# Mutations in a minibinder against a Uma2 family endonuclease

The target is a Uma2 family endonuclease from Cytophagales.

Target sequence: MTPTIQNRKYTEQEYLELERKAEYKSEFFGGEIFAMAGSTNPHNIISGNFYAFLHNLSKGKGCRPYGSDMRVHTPVNSLYAYPDISVVCGEKKFLDNGFDTLLNPIFICEVLSKSTADYDTGGKFMRYRSIESLKEYWVISSLEYRLQKFVKQPNGSWLLSETTNVNDTVLMESLNAEVSLKEIYFEVSL

Starting binder sequence: MEIRMSFMETVRFVLDQPSKSSSSSNDSSSGEAELIFVDDDDLFIVPSGTRYRYDADDDELRELS

This is the structural model for those sequences.
């Protein structure tokens, strides 16, 4: 959303001051501010379906799912992003106690669209995995029936797997719950 | 030996690698891979034991012996 590209470097403090007053969301990495684009109908339906599942699941687990308006920060590598979904369990930790920037999600999900295929999922995961609390990361495609999950192992590695059959269920290991791809892709034809 | 591809292209590539198992059951899920961060690069290990090294700075994947 920027008709003129400005490649000057910003500090994290400058970004936060701008972002907390902004009418539109922007992400931050490497001293650069990146405007966020809107999302497609399939992307919104998938995000909404999964959020609804998590909302109901969370009522008994001491967890809070957030949609794309919760900023997440990775202090180790200074990313500020708005993942499509994030989940925190137990005590919520926020940057500078502003209640607007989550530090300790246990789960993050991105819904893949054509314009963000390589950037949003690849670059962000390499940053998100620095979050000590993060146990699980999902990428759900809005372009095809495909769900990829990354599960943190006790030794610090990540186990990657995928599910491509819409009739299958997927174990969400961090919350010990199953969700069907049919539920995630409800009213989405791909 | 070296192939230009992004991280998510690499994820797709390693998950598509064949398993050594000769299963005749219907495929309800694709492959698996282990990801380890080593010396500023990502190491992918597929079930066959093949290892791939991904260099994020250059978007390059190399199969290791």
């Amino acid at each position: 959303m920027t008709p003129t590209i400005q490649n000057r470097k910003y500090t994290e403090q400058e970004y936060l001051e701008l972002e907390r007053k902004a009418e539109y969301k922007s992400e931050f990495f490497g001293g650069e501010i990146f405007a966020m684009a809107g999302s497609t109908n399939p992307h919104n339906i998938i995000s909404g379906n999964f959020y609804a599942f998590l909302h109901n699941l969370s009522k008994g687990k001491g967890c809070r799912p957030y949609g794309s308006d919760m900023r997440v920060h990775t202090p180790v590598n200074s990313l500020y992003a708005y993942p499509d979904i994030s989940v925190v369990c137990g005590e919520k930790k926020f940057l500078d106690n502003g209640f607007d920037t989550l530090l300790n999600p246990i789960f993050i999900c991105e819904v893949l669209s054509k314009s963000t295929a390589d950037y949003d999922t690849g670059g962000k995961f390499m940053r998100y995995r620095s979050i000590e609390s993060l146990k699980e990361y999902w990428v759900i495609s809005s372009l095809e029936y495909r769900l990829q999950k990354f599960v943190k192992q006790p030794n610090g590695s990540w186990l990657l797997s995928e599910t491509t059959n819409v009739n299958d269920t997927v174990l969400m290991e961090s919350l010990n719950a199953e969700v069907s791809l049919k539920e995630i892709y409800f009213e989405v034809s791909l | 030996m070296e192939i230009r591809m992004s991280f998510m292209e690499t994820v797709r590539f390693v998950l598509d690698q064949p398993s050594k198992s000769s299963s005749s059951s219907n495929d309800s899920s694709s492959g698996e891979a282990e990801l380890i961060f080593v010396d500023d690069d990502d190491l992918f290990i597929v079930p066959s034991g093949t290892r791939y090294r991904y260099d994020a700075d250059d978007d390059e994947l190399r199969e290791l012996s």

All structures and effects on binding are a prediction model's estimates, presumably reasonable but not measured.

## The binder helix and its neighbours

With isoleucine in place of the binder's Met5, glutamate in place of Met8 and tyrosine in place of Phe13, the predicted change in binding is a large decrease from the starting design, which serves as the reference. Met8 lies against target Thr121, Gly122 and Val139, whereas Glu8 only grazes the surface, suggesting that a charge suits this partly nonpolar site poorly. Positions 5 and 13 make no steady target contact but could affect folding.

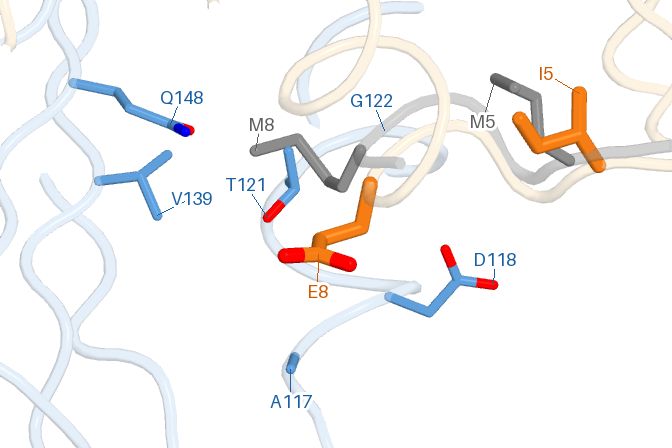
Glutamate in place of Met8 and isoleucine in place of Met5, with old side chains gray, new ones orange and target residues, including Thr121, Gly122 and Val139, blue. Here and below, any dashes link polar atoms that lie close in one sampled model; a bond that most other predictions lack is treated as absent in the text.

All told, the design with asparagine in place of Ser6 and threonine in place of Arg12 is predicted to bind much more weakly. In the reference, Arg12 forms a salt bridge with target Glu144 and rests against target Arg146 despite their like charges. Short, neutral threonine cannot form that bridge, which may explain why the binder cannot be placed reliably.

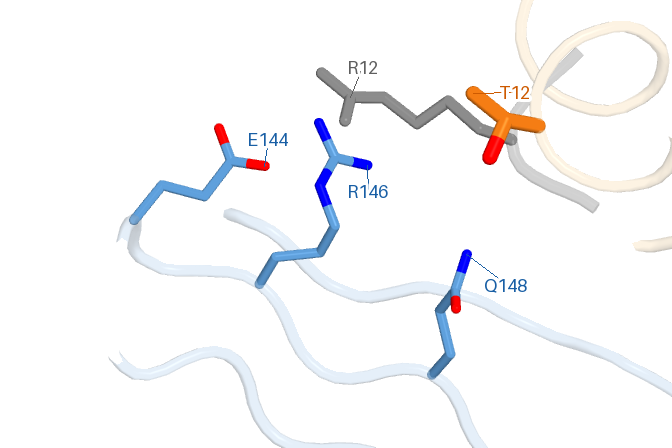
Threonine in place of Arg12, with target Glu144, Arg146 and Gln148.

Following the introduction of asparagine in place of Phe7 and tyrosine in place of both Met8 and Ala33, predicted binding is greatly reduced. Phe7 nestles among target Gly122, Phe125, Met126 and Phe150; in the shifted pose, Asn7 retains only Met126. Tyr8 hydrogen-bonds to the backbone of target Asp118, and Tyr33 keeps the backbone bond to target Leu160, so lost aromatic packing is a plausible cause.

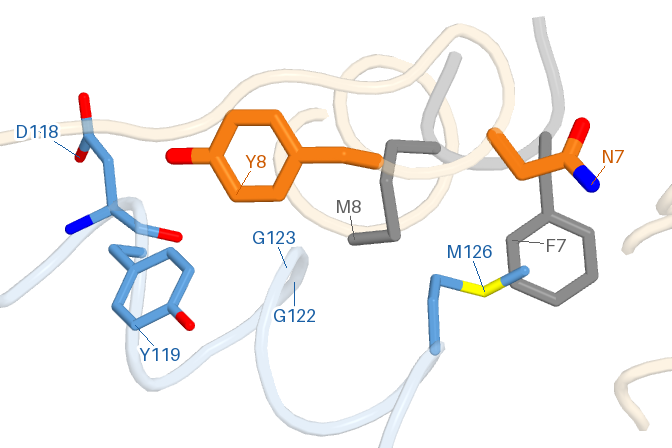
Tyrosine in place of Met8 and asparagine in place of Phe7 near target Asp118, Gly122 and Met126, with the old binder overlaid on the new pose.

## The binder strands and loops

For arginine in place of Ser28, methionine in place of Phe37 and glycine in place of Phe44, the computed effect on binding is a large decrease. Ser28 only skims the target, but Phe37 leans on target Arg129 and Phe44 on target Leu160. No dependable pose emerges, perhaps because glycine both removes packing and loosens its strand.

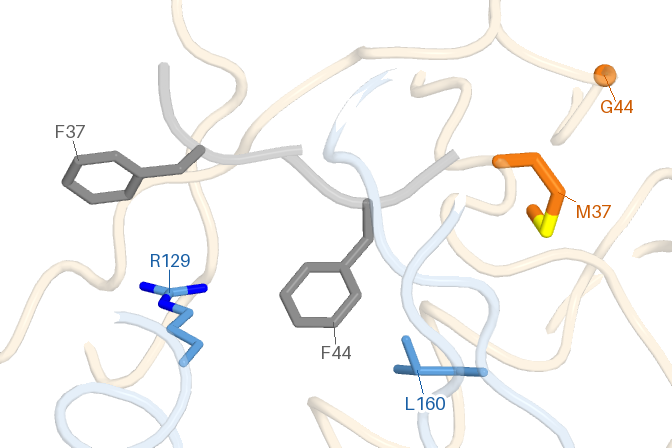
Methionine in place of Phe37 and glycine in place of Phe44, overlaid on the reference pose beside target Arg129 and Leu160.

Overall, the design with threonine in place of Glu32 and glutamine in place of Phe37 is expected to bind more strongly. Position 32 still brushes target Leu160 and Ser161, and Gln37 lies against target Arg129 as phenylalanine does, so the contacts do not explain the gain. Both mutations carry forward in the new reference.

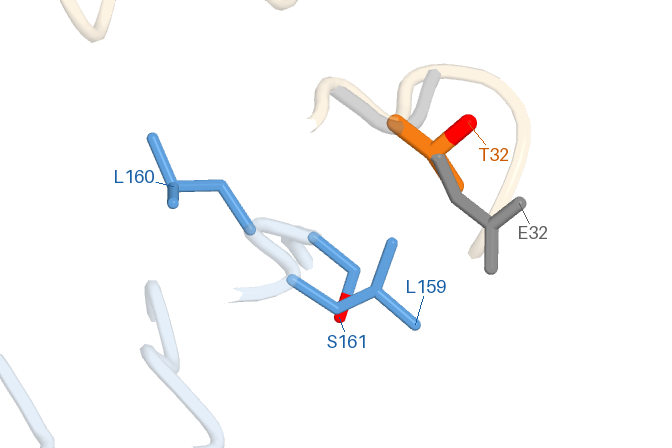
Threonine in place of Glu32, with target Leu159, Leu160 and Ser161.

With asparagine in place of Ser6, aspartate in place of Leu43 and glutamate in place of Asp58, modelled binding is sharply reduced. None of the replaced residues steadily touches the target, yet the pose shifts: Phe7 leaves target Met126, and Met8 trades target Asp118 and Gly122 for Leu112 and Gln148. Aspartate, a poor strand former, may disturb the binder's sheet.

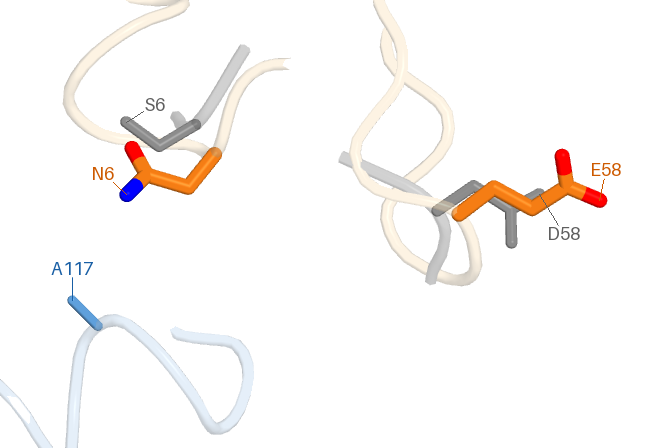
Asparagine in place of Ser6 and glutamate in place of Asp58, with target Ala117 and the old binder overlaid on the new pose.

## The helix and strands along the target's sheet

For asparagine in place of Ser6 and glutamine in place of Met8, the predicted change in binding is a large decrease. Ser6 has no steady partner in the reference, while Met8 touches target Asp118, Thr121, Gly122 and Val139. Lost nonpolar packing may contribute, but without a reliable pose the cause is unclear.

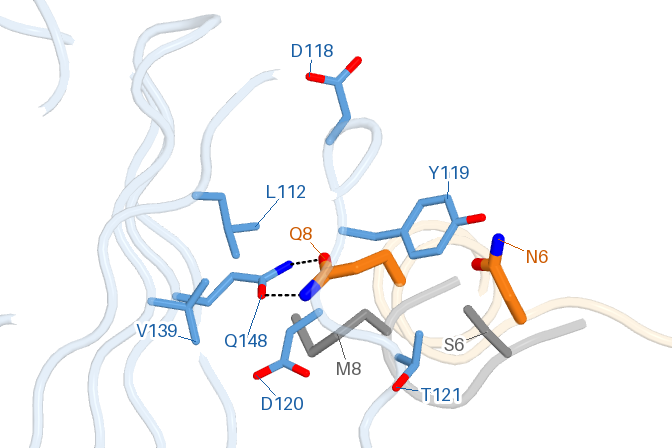
Glutamine in place of Met8 and asparagine in place of Ser6, with target Leu112, Asp118, Thr121, Val139 and Gln148.

Taken together, histidine in place of Asp16, tryptophan in place of Gly31 and valine in place of Phe44 give much weaker predicted binding. Histidine removes a negative charge near target Glu162, yet the binder finds no convincing placement. Tryptophan may be too bulky where Gly31 skims the target's strand, and valine may fall short of target Leu160, which Phe44 reaches.

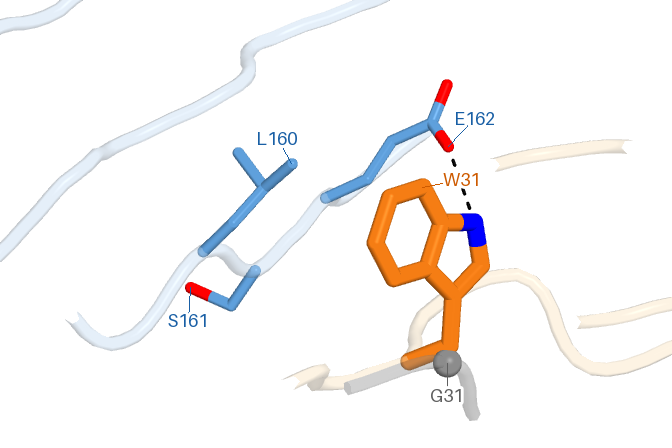
Tryptophan in place of Gly31, with target Leu160, Ser161 and Glu162.

Following mutation to threonine in place of Arg12 and aspartate in place of Ser28, expected binding is greatly reduced. The pose is again uncertain. Threonine forfeits the salt bridge to target Glu144, and aspartate could be repelled by target Glu162 and Asp168, which Ser28 lightly touches.

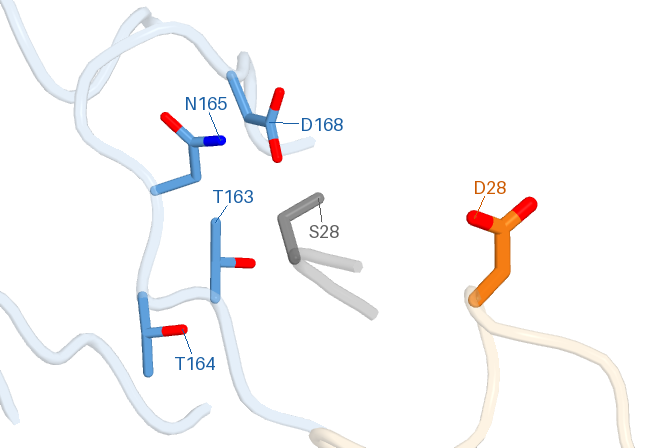
Aspartate in place of Ser28, overlaid on the reference pose near target Thr163, Asn165 and Asp168.

For lysine in place of Arg12, glutamine in place of Leu15 and tyrosine in place of Leu35, the computed result is a steep decrease in binding. Both leucines cover target Leu160 in the reference, and Leu35 also bonds to target Trp158 backbone to backbone. Lysine keeps the charge but alters its geometry, glutamine adds polarity and tyrosine adds bulk; any of these could explain the absence of a settled pose.

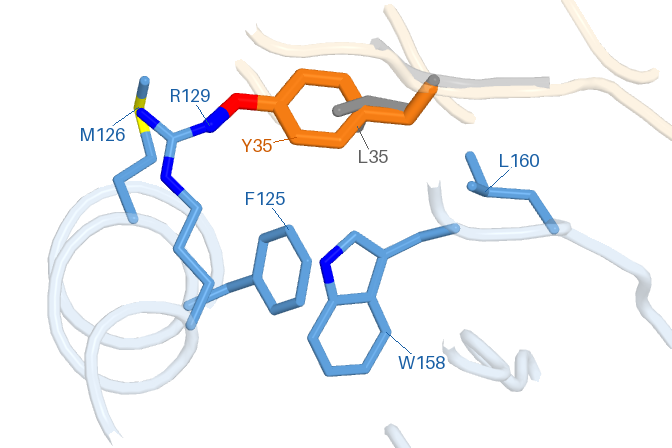
Tyrosine in place of Leu35, with target Phe125, Trp158 and Leu160.

All told, the design with phenylalanine in place of both Leu15 and Gln37 is predicted to bind far more weakly. Phe15 keeps target Leu160 but loses Ser161 and Glu162, while Phe37 reaches target Phe125, Met126 and Trp158 as well as Arg129. The salt bridges from binder Arg12 to target Glu144 and binder Asp42 to target Arg129 disappear, and the added packing apparently cannot compensate.

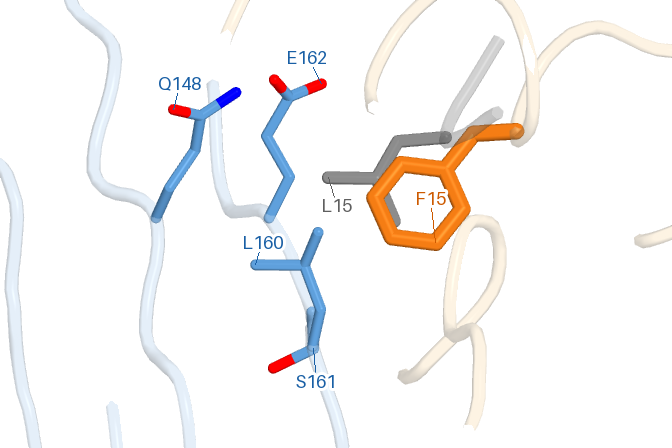
Phenylalanine in place of Leu15, with target Gln148, Leu160, Ser161 and Glu162.

With glutamine in place of Met8 and glycine in place of Ser48, modelled binding is essentially unaltered, and the reference stays. Gln8 gives up methionine's contacts but meets target Leu112 and hydrogen-bonds to target Gln148, possibly an even trade. Position 48 has no steady target contact in either design.

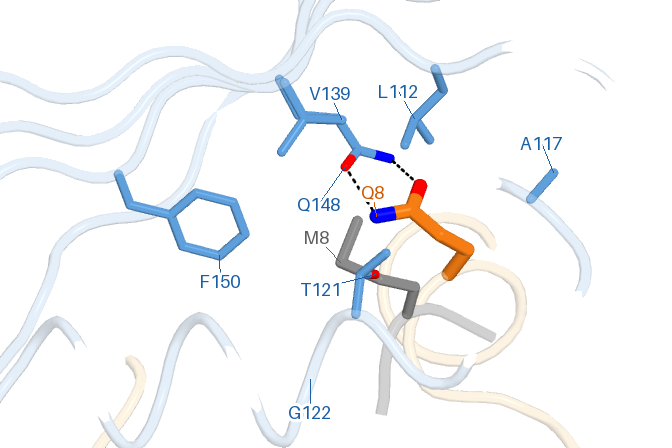
Glutamine in place of Met8, with target Leu112, Val139 and Gln148.

## The interface rim and surrounding scaffold

For asparagine in place of Glu9 and valine in place of Phe44, the expected change in binding is a large decrease. No trustworthy pose is found. Since Glu9 has no steady target partner, removal of the Phe44 ring from target Leu160 is the likelier cause, although asparagine could also weaken the helix.

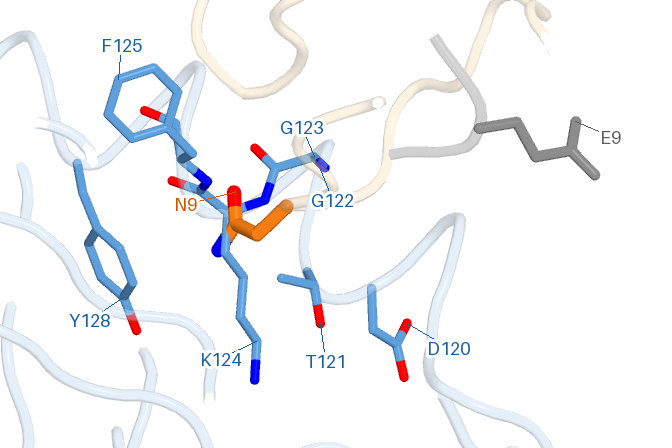
Asparagine in place of Glu9, overlaid on the reference pose with target Thr121, Lys124 and Phe125.

Altogether, the design with alanine in place of Pro18, isoleucine in place of Val46 and glutamine in place of Asp59 is predicted to bind more strongly. None of these positions steadily contacts the target, and binder Met8 loses target Asp118, so the contacts offer no explanation. Alanine favors helices and isoleucine suits strands, which may steady the fold. This design becomes the reference.

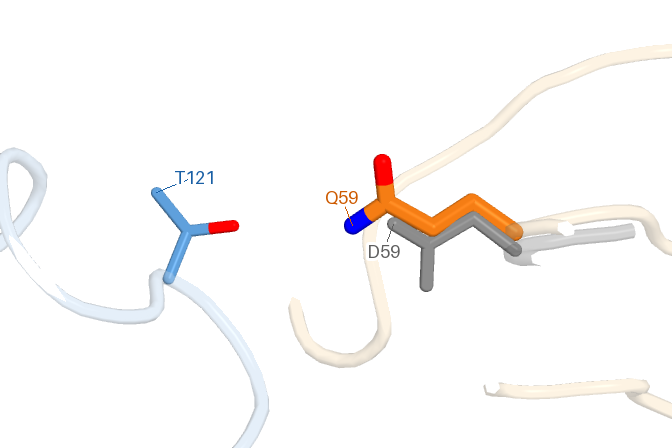
Glutamine in place of Asp59, with target Thr121.

Following the introduction of asparagine in place of Ser6, glutamine in place of Met8 and lysine in place of Ser28, predicted binding is about the same, and the reference is kept. Gln8 again finds target Leu112 and Gln148, Asn6 grazes target Ala117, and Lys28 has no steady partner. The Asn6 and Gln8 pair, costly on its own earlier, may be tolerated because of the altered scaffold or Lys28.

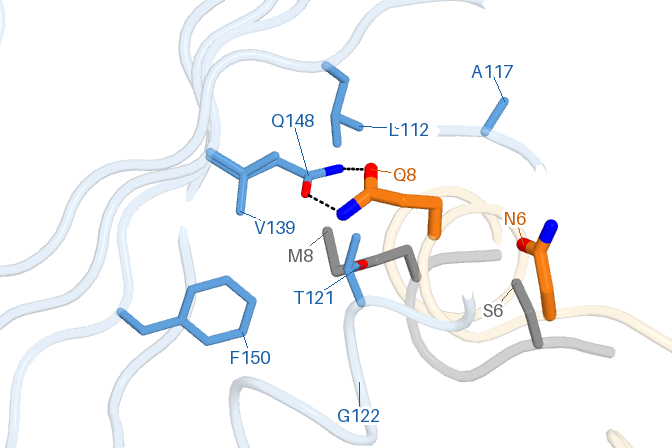
Glutamine in place of Met8 and asparagine in place of Ser6, with target Leu112, Ala117 and Gln148.

## The whole interface

The best design carries Ala18, Thr32, Gln37, Ile46 and Gln59. It is predicted to bind far better than the starting design, through a confidently modelled interface.

Best design sequence: MEIRMSFMETVRFVLDQASKSSSSSNDSSSGTAELIQVDDDDLFIIPSGTRYRYDADDQELRELS

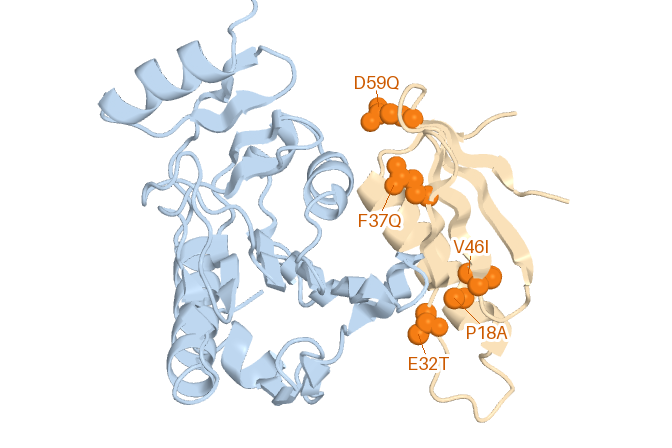
The final complex, with the target pale blue, the binder pale orange and side chains that differ from the start as orange spheres.

Because every design combines mutations, the needs of single positions are inferred. The predictions favor nonpolar cover for target Phe125, Met126, Phe150 and Leu160, supplied by aromatic rings at binder positions 7 and 44 and aliphatic side chains at 11, 15 and 35. They favor keeping the backbone pairing of binder residues 33 and 35 with target Leu160 and Trp158, along with binder Arg12 opposite target Glu144 and binder Asp42 opposite target Arg129. Binder position 8 suits methionine, or glutamine in some backgrounds, and glutamine serves at 37.

The predictions disfavor designs that replace the binder's Arg12, shrink Phe7 or Phe44, put a negative charge at 8 or 43, or add bulky rings at 15, 31 or 35. The computed gains come from preserving the core contacts while adjusting the rim and scaffold.